Side-chain chemistry of a minibinder against a Flavobacterium dihydrofolate reductase family protein

The site on this Flavobacterium dihydrofolate reductase family protein posed a mixed chemical problem. Aromatic and aliphatic side chains lay alongside acidic residues and glycine-containing loops, so a binder had to cover nonpolar surface while accommodating charges and backbone polar groups. The starting design was a 64-residue minibinder with two helices joined by an aspartate-rich loop. All structures and effects described here came from computational prediction and an assessment of the modelled interface, not from measurement.

Target sequence: MRKLKLQMNITIDGFVGGENGELDWMLQETDTKHIEYLNSITENTDMILLGRNMAQISIPHWQKASENTSENSETDFAKFFTETLKVVFSKTLKNIEGKNTVLENGNLKHAVEQLKTQSGLDIMVYGGAQFVSSLISENLIDELNLFVHPVSLGKGLPIFKSESKYKLAKAAFYSNGIVLHKYVKS

Starting binder sequence: MSIRKLLWGLLGQWIFAIMLTIDDGDDDDDDDGDEKLKKAKKRFEKFFKKIRKFIKKLEKEFEQ

The predicted pose of the binder on its target:
């Protein structure tokens, strides 16, 4: 079965952003082992899950960027995102436009479980926050990669909104102070 | 790892971060959908401009 994977940059006190989604708390220092791990998660992905607003913003943004003939990291990502199958979850949209894009308006748990039975690589969810929180609450995330930054905010954008239990599969720390916690379903 | 692949991964980290924080608009509340979408798009575009500058700065530093 294919794994649904999530990766998040998170504070030590559990926030993925400031109260309005601010990201100025994130470290800018680079560690090559950290980035190699991030690349490995993305490279083993052939399906992307998106919520409503994230899909309406990101799909046209990256499709336009993919038409740029410049050879750089931005156009590489734009091509990856545009060419990868995207499943957009919304019960209110009638349709959605975009290359390699399909709309899912059914029951969240059943639809995600059905996607996992298909053959292929792994599935990654990008956002937004409310959609990701629903996946977590339904216990649908198979692999959770937390990149814990050495900062607390005291207040911020939460992502875990219910009790959930996981099994630690891997832990690592990087030279920039980020700690990886890899969790899988218990 | 090549510089291009390093920058791709670093860009990806920031893309995941901004995309995760976007207000997705609750499917149960259609009345606020267009306003929430407009705010989310403006925030995404503003933040992505900052990230592009940061990546470009690193690209110059690695190539000098």
């Amino acid at each position: 079965m294919r794994k649904l994977k999530l990766q998040m940059n998170i504070t030590i006190d559990g926030f993925v952003g400031g109260e309005n989604g601010e990201l100025d708390w994130m470290l800018q220092e680079t560690d090559t082992k950290h980035i190699e791990y991030l690349n490995s998660i993305t490279e083993n992905t052939d399906m992307i899950l998106l919520g409503r607003n994230m899909a309406q913003i990101s799909i046209p943004h990256w499709q336009k960027a993919s038409e740029n003939t410049s050879e750089n990291s931005e156009t590489d990502f734009a091509k990856f995102f545009t060419e990868t199958l995207k499943v957009v979850f919304s019960k209110t949209l009638k349709n959605i436009e975009g290359k390699n894009t399909v709309l899912e308006n059914g029951n969240l748990k059943h639809a995600v479980e059905q996607l996992k039975t298909q053959s292929g690589l792994d599935i990654m969810v990008y956002g937004g926050a409310q959609f990701v929180s629903s996946l977590i609450s339904e216990n649908l995330i198979d692999e959770l990669n937390l990149f814990v930054h050495p900062v607390s905010l005291g207040k911020g954008l939460p992502i875990f909104k219910s009790e959930s239990k996981y099994k630690l599969a891997k832990a690592a720390f990087y030279s920039n102070g980020i700690v990886l916690h890899k969790y899988v379903k218990s | 790892m090549s510089i291009r692949k390093l920058l791709w991964g670093l860009l990806g980290q920031w893309i995941f971060a901004i995309m995760l924080t976007i207000d997705d608009g609750d499917d149960d509340d259609d009345d606020d959908g267009d306003e929430k979408l407009k705010k989310a798009k403006k925030r995404f575009e503003k933040f992505f401009k900052k990230i592009r500058k940061f990546i470009k700065k690193l690209e110059k530093e690695f190539e000098q």

The binder's first helix ran from target Ile35 and Phe77 toward target Val16 and Ala129. Its loop passed target Gly51 to Asn53, and its second helix lay across target Ile57, His61 and Trp62. Every mutation below was made in the binder, and each mutant was compared with the current lead, initially the starting design.

1. Leu37Ala shortened a second-helix residue that packed against target Asn53, Gln56 and Ile57. Predicted affinity decreased, and the starting design remained the current lead. Alanine only grazed target Asn53 and Ile57 and no longer reached Gln56, while binder Asp24 lost a hydrogen bond to the backbone of target Arg52. The leucine had probably supplied the reach needed to cover this partly nonpolar patch, which a lone methyl group could not do.

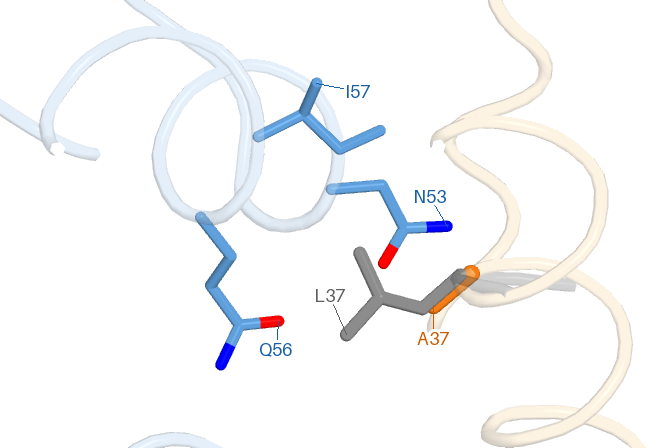
Binder Leu37Ala beside target Asn53, Gln56 and Ile57, with the old side chain gray, the new one orange and target residues blue, as in all the close-ups. Here and below, any dashes link polar atoms that lie close in one sampled model; the description keeps to bonds found in a majority of the models.

2. Trp8Phe changed a first-helix aromatic that lay against target Asn39, Thr42, Ser73, Asp76 and Phe77. This mutant came out ahead in the prediction and became the current lead. Phenylalanine kept target Thr42, Asp76 and Phe77 but gave up Asn39 and Ser73. The backbone of neighbouring binder Gly9 gained a hydrogen bond to target Asn39, and binder Asp24 exchanged one backbone partner on the target for another. The smaller ring may have let the helix settle more comfortably while preserving aromatic packing.

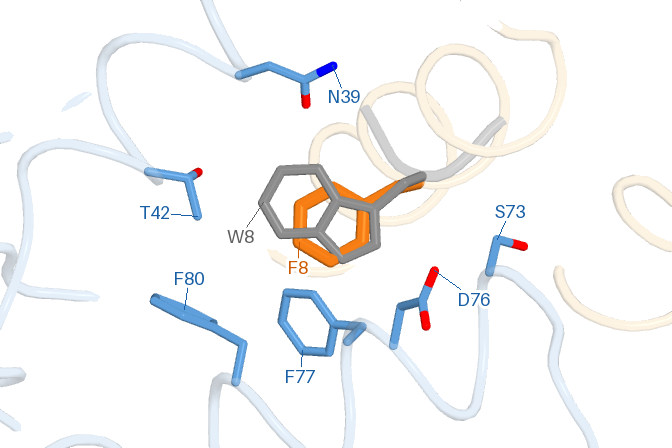
Binder Trp8Phe with target Asn39, Thr42, Ser73, Asp76, Phe77 and Phe80.

3. Leu10Val/Leu20Ala trimmed two leucines in the first helix. Leu10 had touched target Ile35, and Leu20 had packed against target Met8, Val16 and Val132 while making a backbone hydrogen bond with Ala129. Predicted affinity increased, and the current lead now carried Trp8Phe/Leu10Val/Leu20Ala. Val10 still met target Ile35, and Ala20 retained target Val16 and the Ala129 bond. Binder Phe8 gained target Phe80, and binder Leu11 and Phe16 both gained target Phe77, although the hydrogen bonds from binder Gly9 and Gln13 disappeared, as did the contact of Phe16 with target Gln7. Less bulk may have allowed the helix to sit better against the target's aromatic rings, but neither mutation was tested alone.

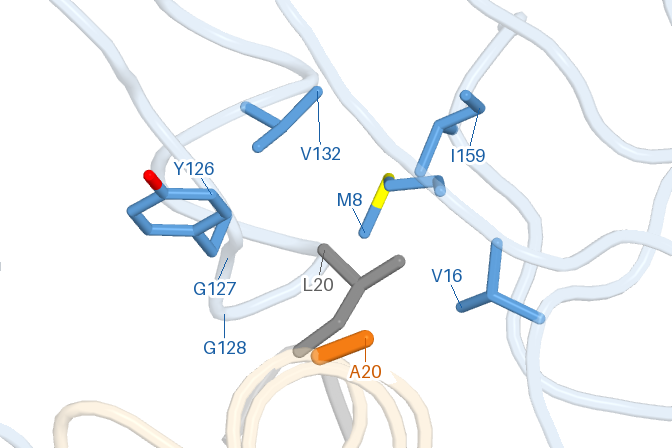
Binder Leu20Ala among target Met8, Val16, Tyr126, Gly127, Gly128, Val132 and Ile159.

4. Gln13Asn removed a methylene from a first-helix amide that rested on target Leu38. The prediction was essentially unchanged, and the current lead stood. Asparagine kept that contact and formed a hydrogen bond to target Asn9, while binder Ala17 lost touch with target Leu23. The gain and loss may have offset each other, particularly as an amide must give up water to form such a bond.

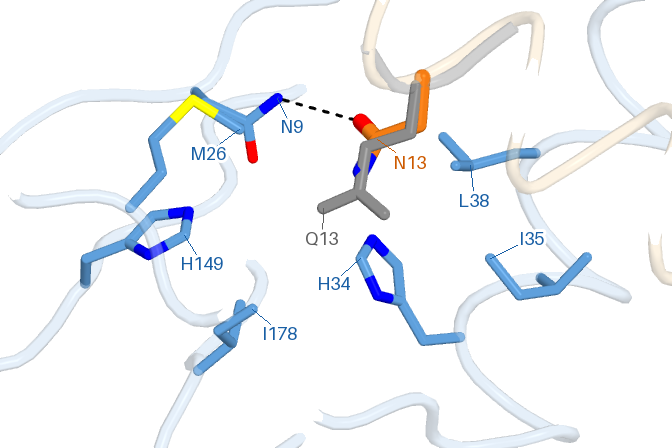
Binder Gln13Asn with target Asn9, Met26, His34, Ile35, Leu38, His149 and Ile178.

5. Ile18Leu/Asp24Ser altered a first-helix residue packed on target Leu23 and a loop residue lying against target Gly51. The pair was predicted to be tolerated, without displacing the current lead. Leu18 made only marginal contact with target Leu23, and Ser24 stayed against Gly51. Within this combination, neither the closer fit of isoleucine nor the charge of aspartate appeared essential.

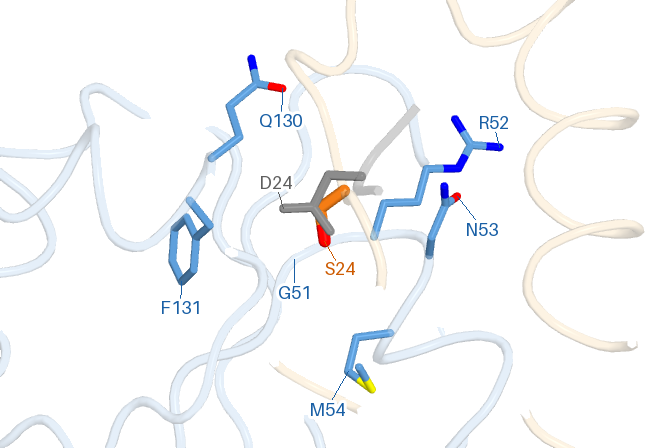
Binder Asp24Ser near target Gly51 to Met54, Gln130 and Phe131.

6. Asp28Gly removed a loop side chain that had no persistent contact with the target. Predicted affinity stayed about level, so the mutation was not kept. Glycine merely brushed target Thr92. With little interaction to lose, this position apparently accepted both the loss of charge and the extra backbone freedom.

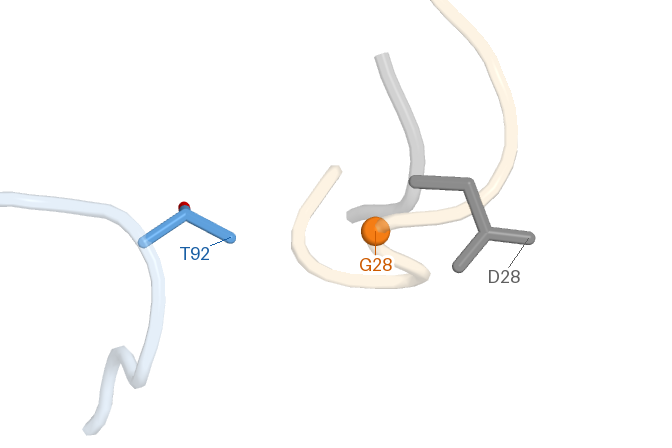
Binder Asp28Gly and target Thr92.

7. Asp24Ser was next made alone, again replacing the aspartate beside target Gly51. It came out even with the current lead, which was retained. Ser24 now formed main-chain hydrogen bonds with target Arg52 and Asn53. Such bonds do not require a particular side chain, and their absence from the earlier serine mutant suggested a loop with several similarly favorable arrangements.

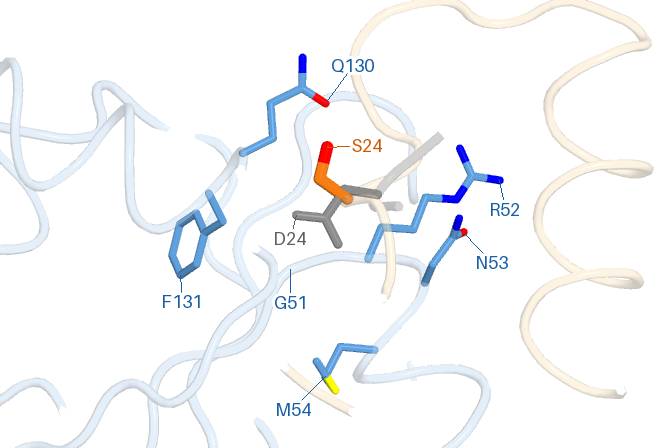
Binder Asp24Ser with target Gly51, Arg52, Asn53, Met54, Gln130 and Phe131.

8. Thr21Val exchanged a hydroxyl for a methyl at the end of the first helix, where threonine contacted target Gly21, Leu23 and Leu157. The change was neutral in the prediction and was not carried forward. Valine kept the same partners, although binder Ala20 lost target Val16. The two side chains have nearly the same branched shape, which probably mattered more here than polarity.

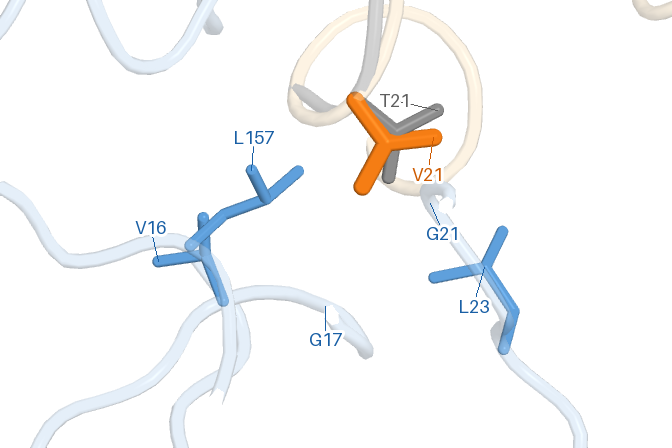
Binder Thr21Val with target Val16, Gly17, Gly21, Leu23 and Leu157.

9. Asp24Ser/Phe48Met combined the loop substitution beside target Gly51 with replacement of a second-helix ring that packed on target His61, Trp62 and Glu74. Predicted affinity hardly moved, leaving the current lead in place. Ser24 again bonded to the backbone of target Arg52 and Asn53, while Met48 retained only Trp62. Binder Phe44 gained target Trp62, binder Arg52 packed on target Glu74 and binder Gln13 reached target Met26, but binder Leu11 lost target Phe77. Neighbouring side chains may have compensated for the missing ring.

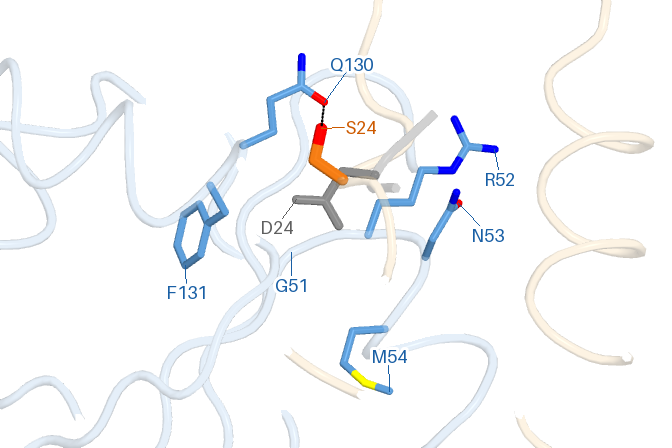
Binder Asp24Ser, from the double mutant, beside target Gly51 to Met54, Gln130 and Phe131.

10. Thr21Val/Gly25Lys changed the threonine against target Gly21, Leu23 and Leu157, together with a loop glycine that just grazed target Asn53. The prediction showed no clear difference, and neither mutation was kept. Valine behaved as before, including the lost contact between binder Ala20 and target Val16, and binder Arg43 picked up target Gly21. Lys25 scarcely reached target Gln130 and formed no salt bridge, so its charge probably had little to contribute.

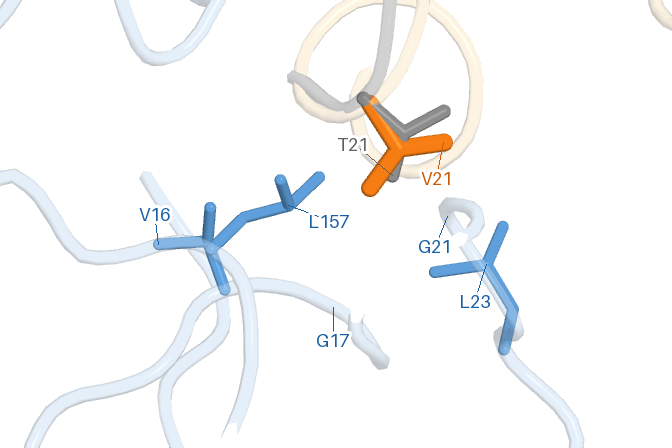
Binder Thr21Val, from the double mutant, near target Val16, Gly17, Gly21, Leu23 and Leu157.

11. Asp24Arg reversed the charge of the loop residue next to target Gly51. It was predicted to be tolerated but not advantageous, and the current lead was unchanged. Arg24 made backbone hydrogen bonds with target Arg52, Asn53 and Gln130, packed on Phe131 and hydrogen-bonded to Ser134. These extra contacts did not account for the flat result, unless the cost of ordering and desolvating a long side chain cancelled them.

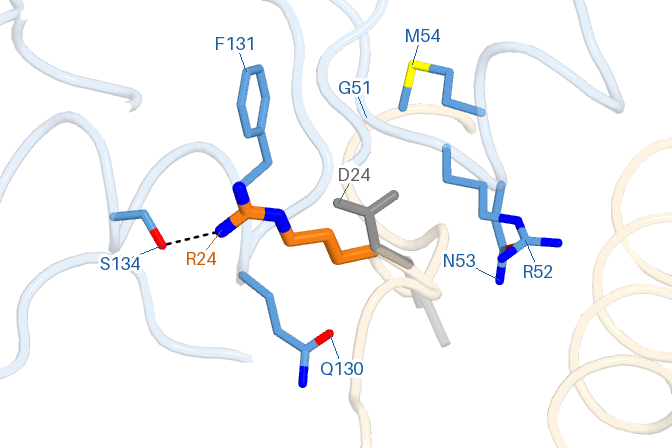
Binder Asp24Arg with target Gly51 to Met54, Gln130, Phe131 and Ser134.

12. Asp23Tyr placed an aromatic ring at a loop position whose backbone hydrogen-bonded to target Asn53. The mutant ran level with the current lead in the prediction and was set aside. Tyrosine preserved the bond and added packing against target Gln130. Resting on a polar side chain probably buried too little nonpolar surface to matter.

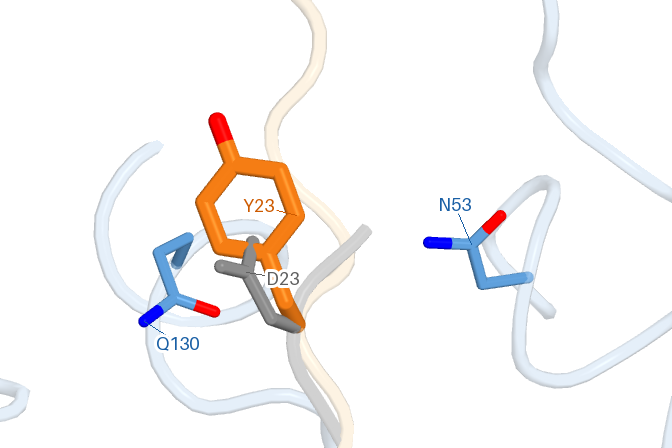
Binder Asp23Tyr with target Asn53 and Gln130.

13. Thr21Val/Asp28Gly paired the change beside target Gly21, Leu23 and Leu157 with removal of the loop aspartate that lacked a stable partner. Predicted affinity was again about the same, and the current lead held. Val21 kept the threonine's contacts, and Gly28 made no lasting ones. Binder Ala20 lost target Val16, while binder Asp24 gained a backbone bond with target Asn53. Two individually neutral mutations thus showed no sign of cooperating.

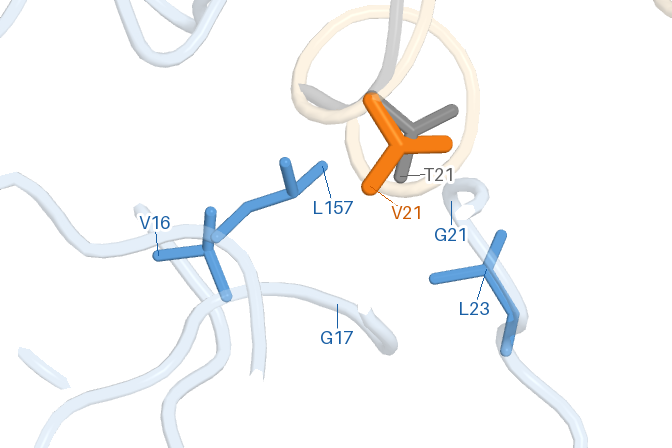
Binder Thr21Val, made alongside Asp28Gly, with target Val16, Gly17, Gly21, Leu23 and Leu157.

14. Lys36Val replaced a second-helix lysine that lay at the very edge of contact with target Asn53. No appreciable change was predicted, so lysine stayed. Valine was equally peripheral, although binder Asp23 now packed on target Gly128 and Ala129 and hydrogen-bonded to the Ala129 backbone. Position 36 was probably too far out for added hydrophobicity to be useful.

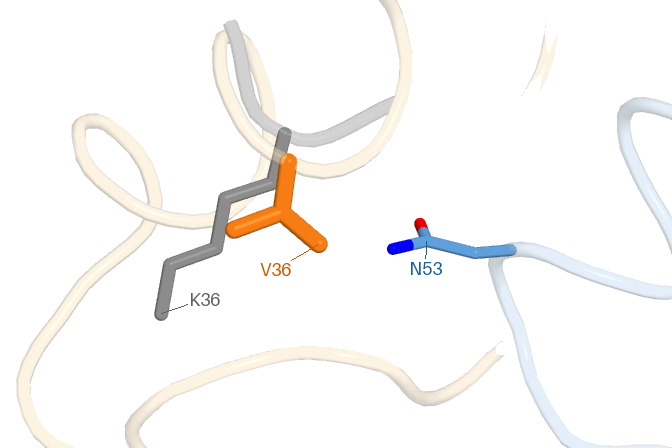
Binder Lys36Val and target Asn53.

15. Leu11Ala truncated a first-helix residue that packed against target Glu74 and Phe77. This was predicted to be damaging, and the current lead kept its leucine. Alanine lost both partners and only skimmed target Ser73. Binder Met19 traded target Tyr126 for Phe81, and new loop contacts with target Gln130 and Arg52 did not make up the deficit. The likeliest cause was the loss of nonpolar bulk beside target Phe77.

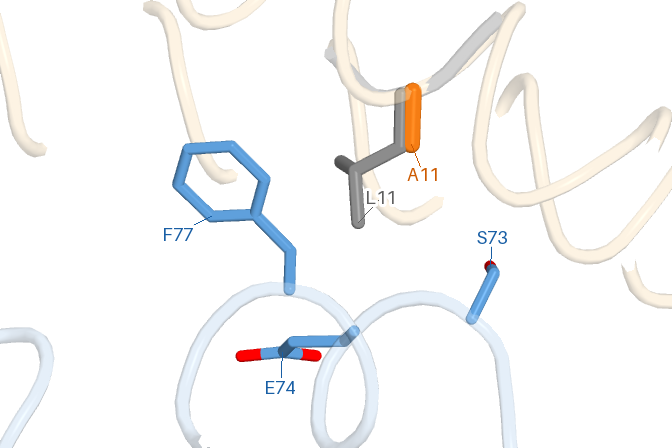
Binder Leu11Ala with target Ser73, Glu74 and Phe77.

16. Asp23Pro constrained the loop at the residue whose backbone bonded to target Asn53. Predicted affinity was effectively unaltered, and the mutation was not adopted. Proline kept the bond, which implied that the carbonyl was responsible, since proline has no amide hydrogen. That would also explain why aspartate, tyrosine and proline were interchangeable here.

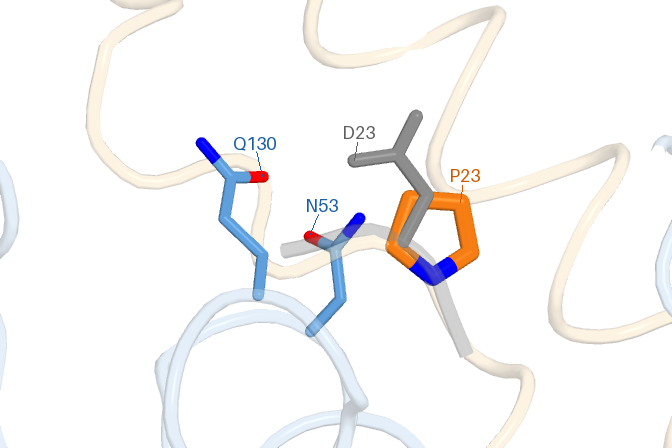
Binder Asp23Pro with target Asn53 and Gln130.

17. Leu11Lys/Phe16Ile changed two first-helix residues that shared target Phe77, with Leu11 also touching target Glu74 and Phe16 touching target Tyr126. Predicted affinity decreased sharply, and the current lead was retained. Lys11 formed a salt bridge with target Glu74, and Ile16 contacted target Gln7 and Tyr126, but neither reached Phe77. Binder Phe8 lost target Phe80, and binder Lys5 lost its salt bridge to target Glu43, despite gains at binder Gln13 and Met19. Disruption of the packing around target Phe77 was a plausible cause, consistent with Leu11Ala, though the damage could not be divided between the two mutations.

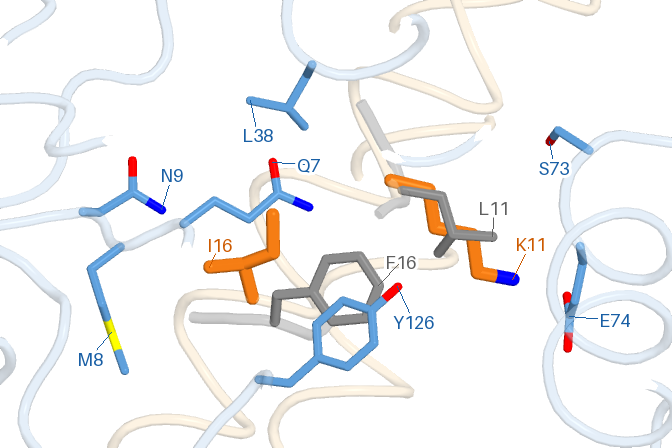
Binder Leu11Lys/Phe16Ile with target Gln7, Met8, Asn9, Leu38, Ser73, Glu74 and Tyr126.

The best design overall was Trp8Phe/Leu10Val/Leu20Ala, which came out ahead of the starting design in the prediction and had a confidently modelled interface.

Final binder sequence: MSIRKLLFGVLGQWIFAIMATIDDGDDDDDDDGDEKLKKAKKRFEKFFKKIRKFIKKLEKEFEQ

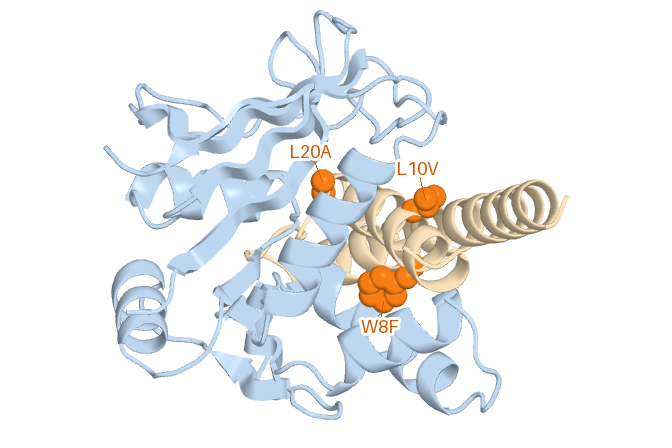
The final complex, with the target pale blue, the binder pale orange and the side chains that differ from the start shown as orange spheres.

The predictions favored well-fitted nonpolar packing, especially around target Phe77, where binder Phe8, Leu11, Ile15 and Phe16 converged. Phenylalanine was preferred to tryptophan at binder position 8, and the smaller valine and alanine were favored as a pair at positions 10 and 20. Leucine outperformed alanine both at position 11 and at position 37, against target Asn53, Gln56 and Ile57. Binder Met19, Ile22 and Phe44 covered target Met54, and binder Arg4, Lys5 and Arg52 paired with target acids, but these residues were never varied.

Elsewhere the predictions were permissive. Binder position 13 accepted either amide, position 21 either small branched side chain, and positions 18 and 48 another hydrophobic residue within double mutants. Substitutions at loop positions 23, 24, 25 and 28 and at peripheral position 36 brought no predicted gain, even when they added hydrogen bonds. The changes to avoid, by these predictions, were truncating Leu11 or Leu37 and replacing Leu11 and Phe16 together with lysine and isoleucine, for which a new salt bridge did not compensate.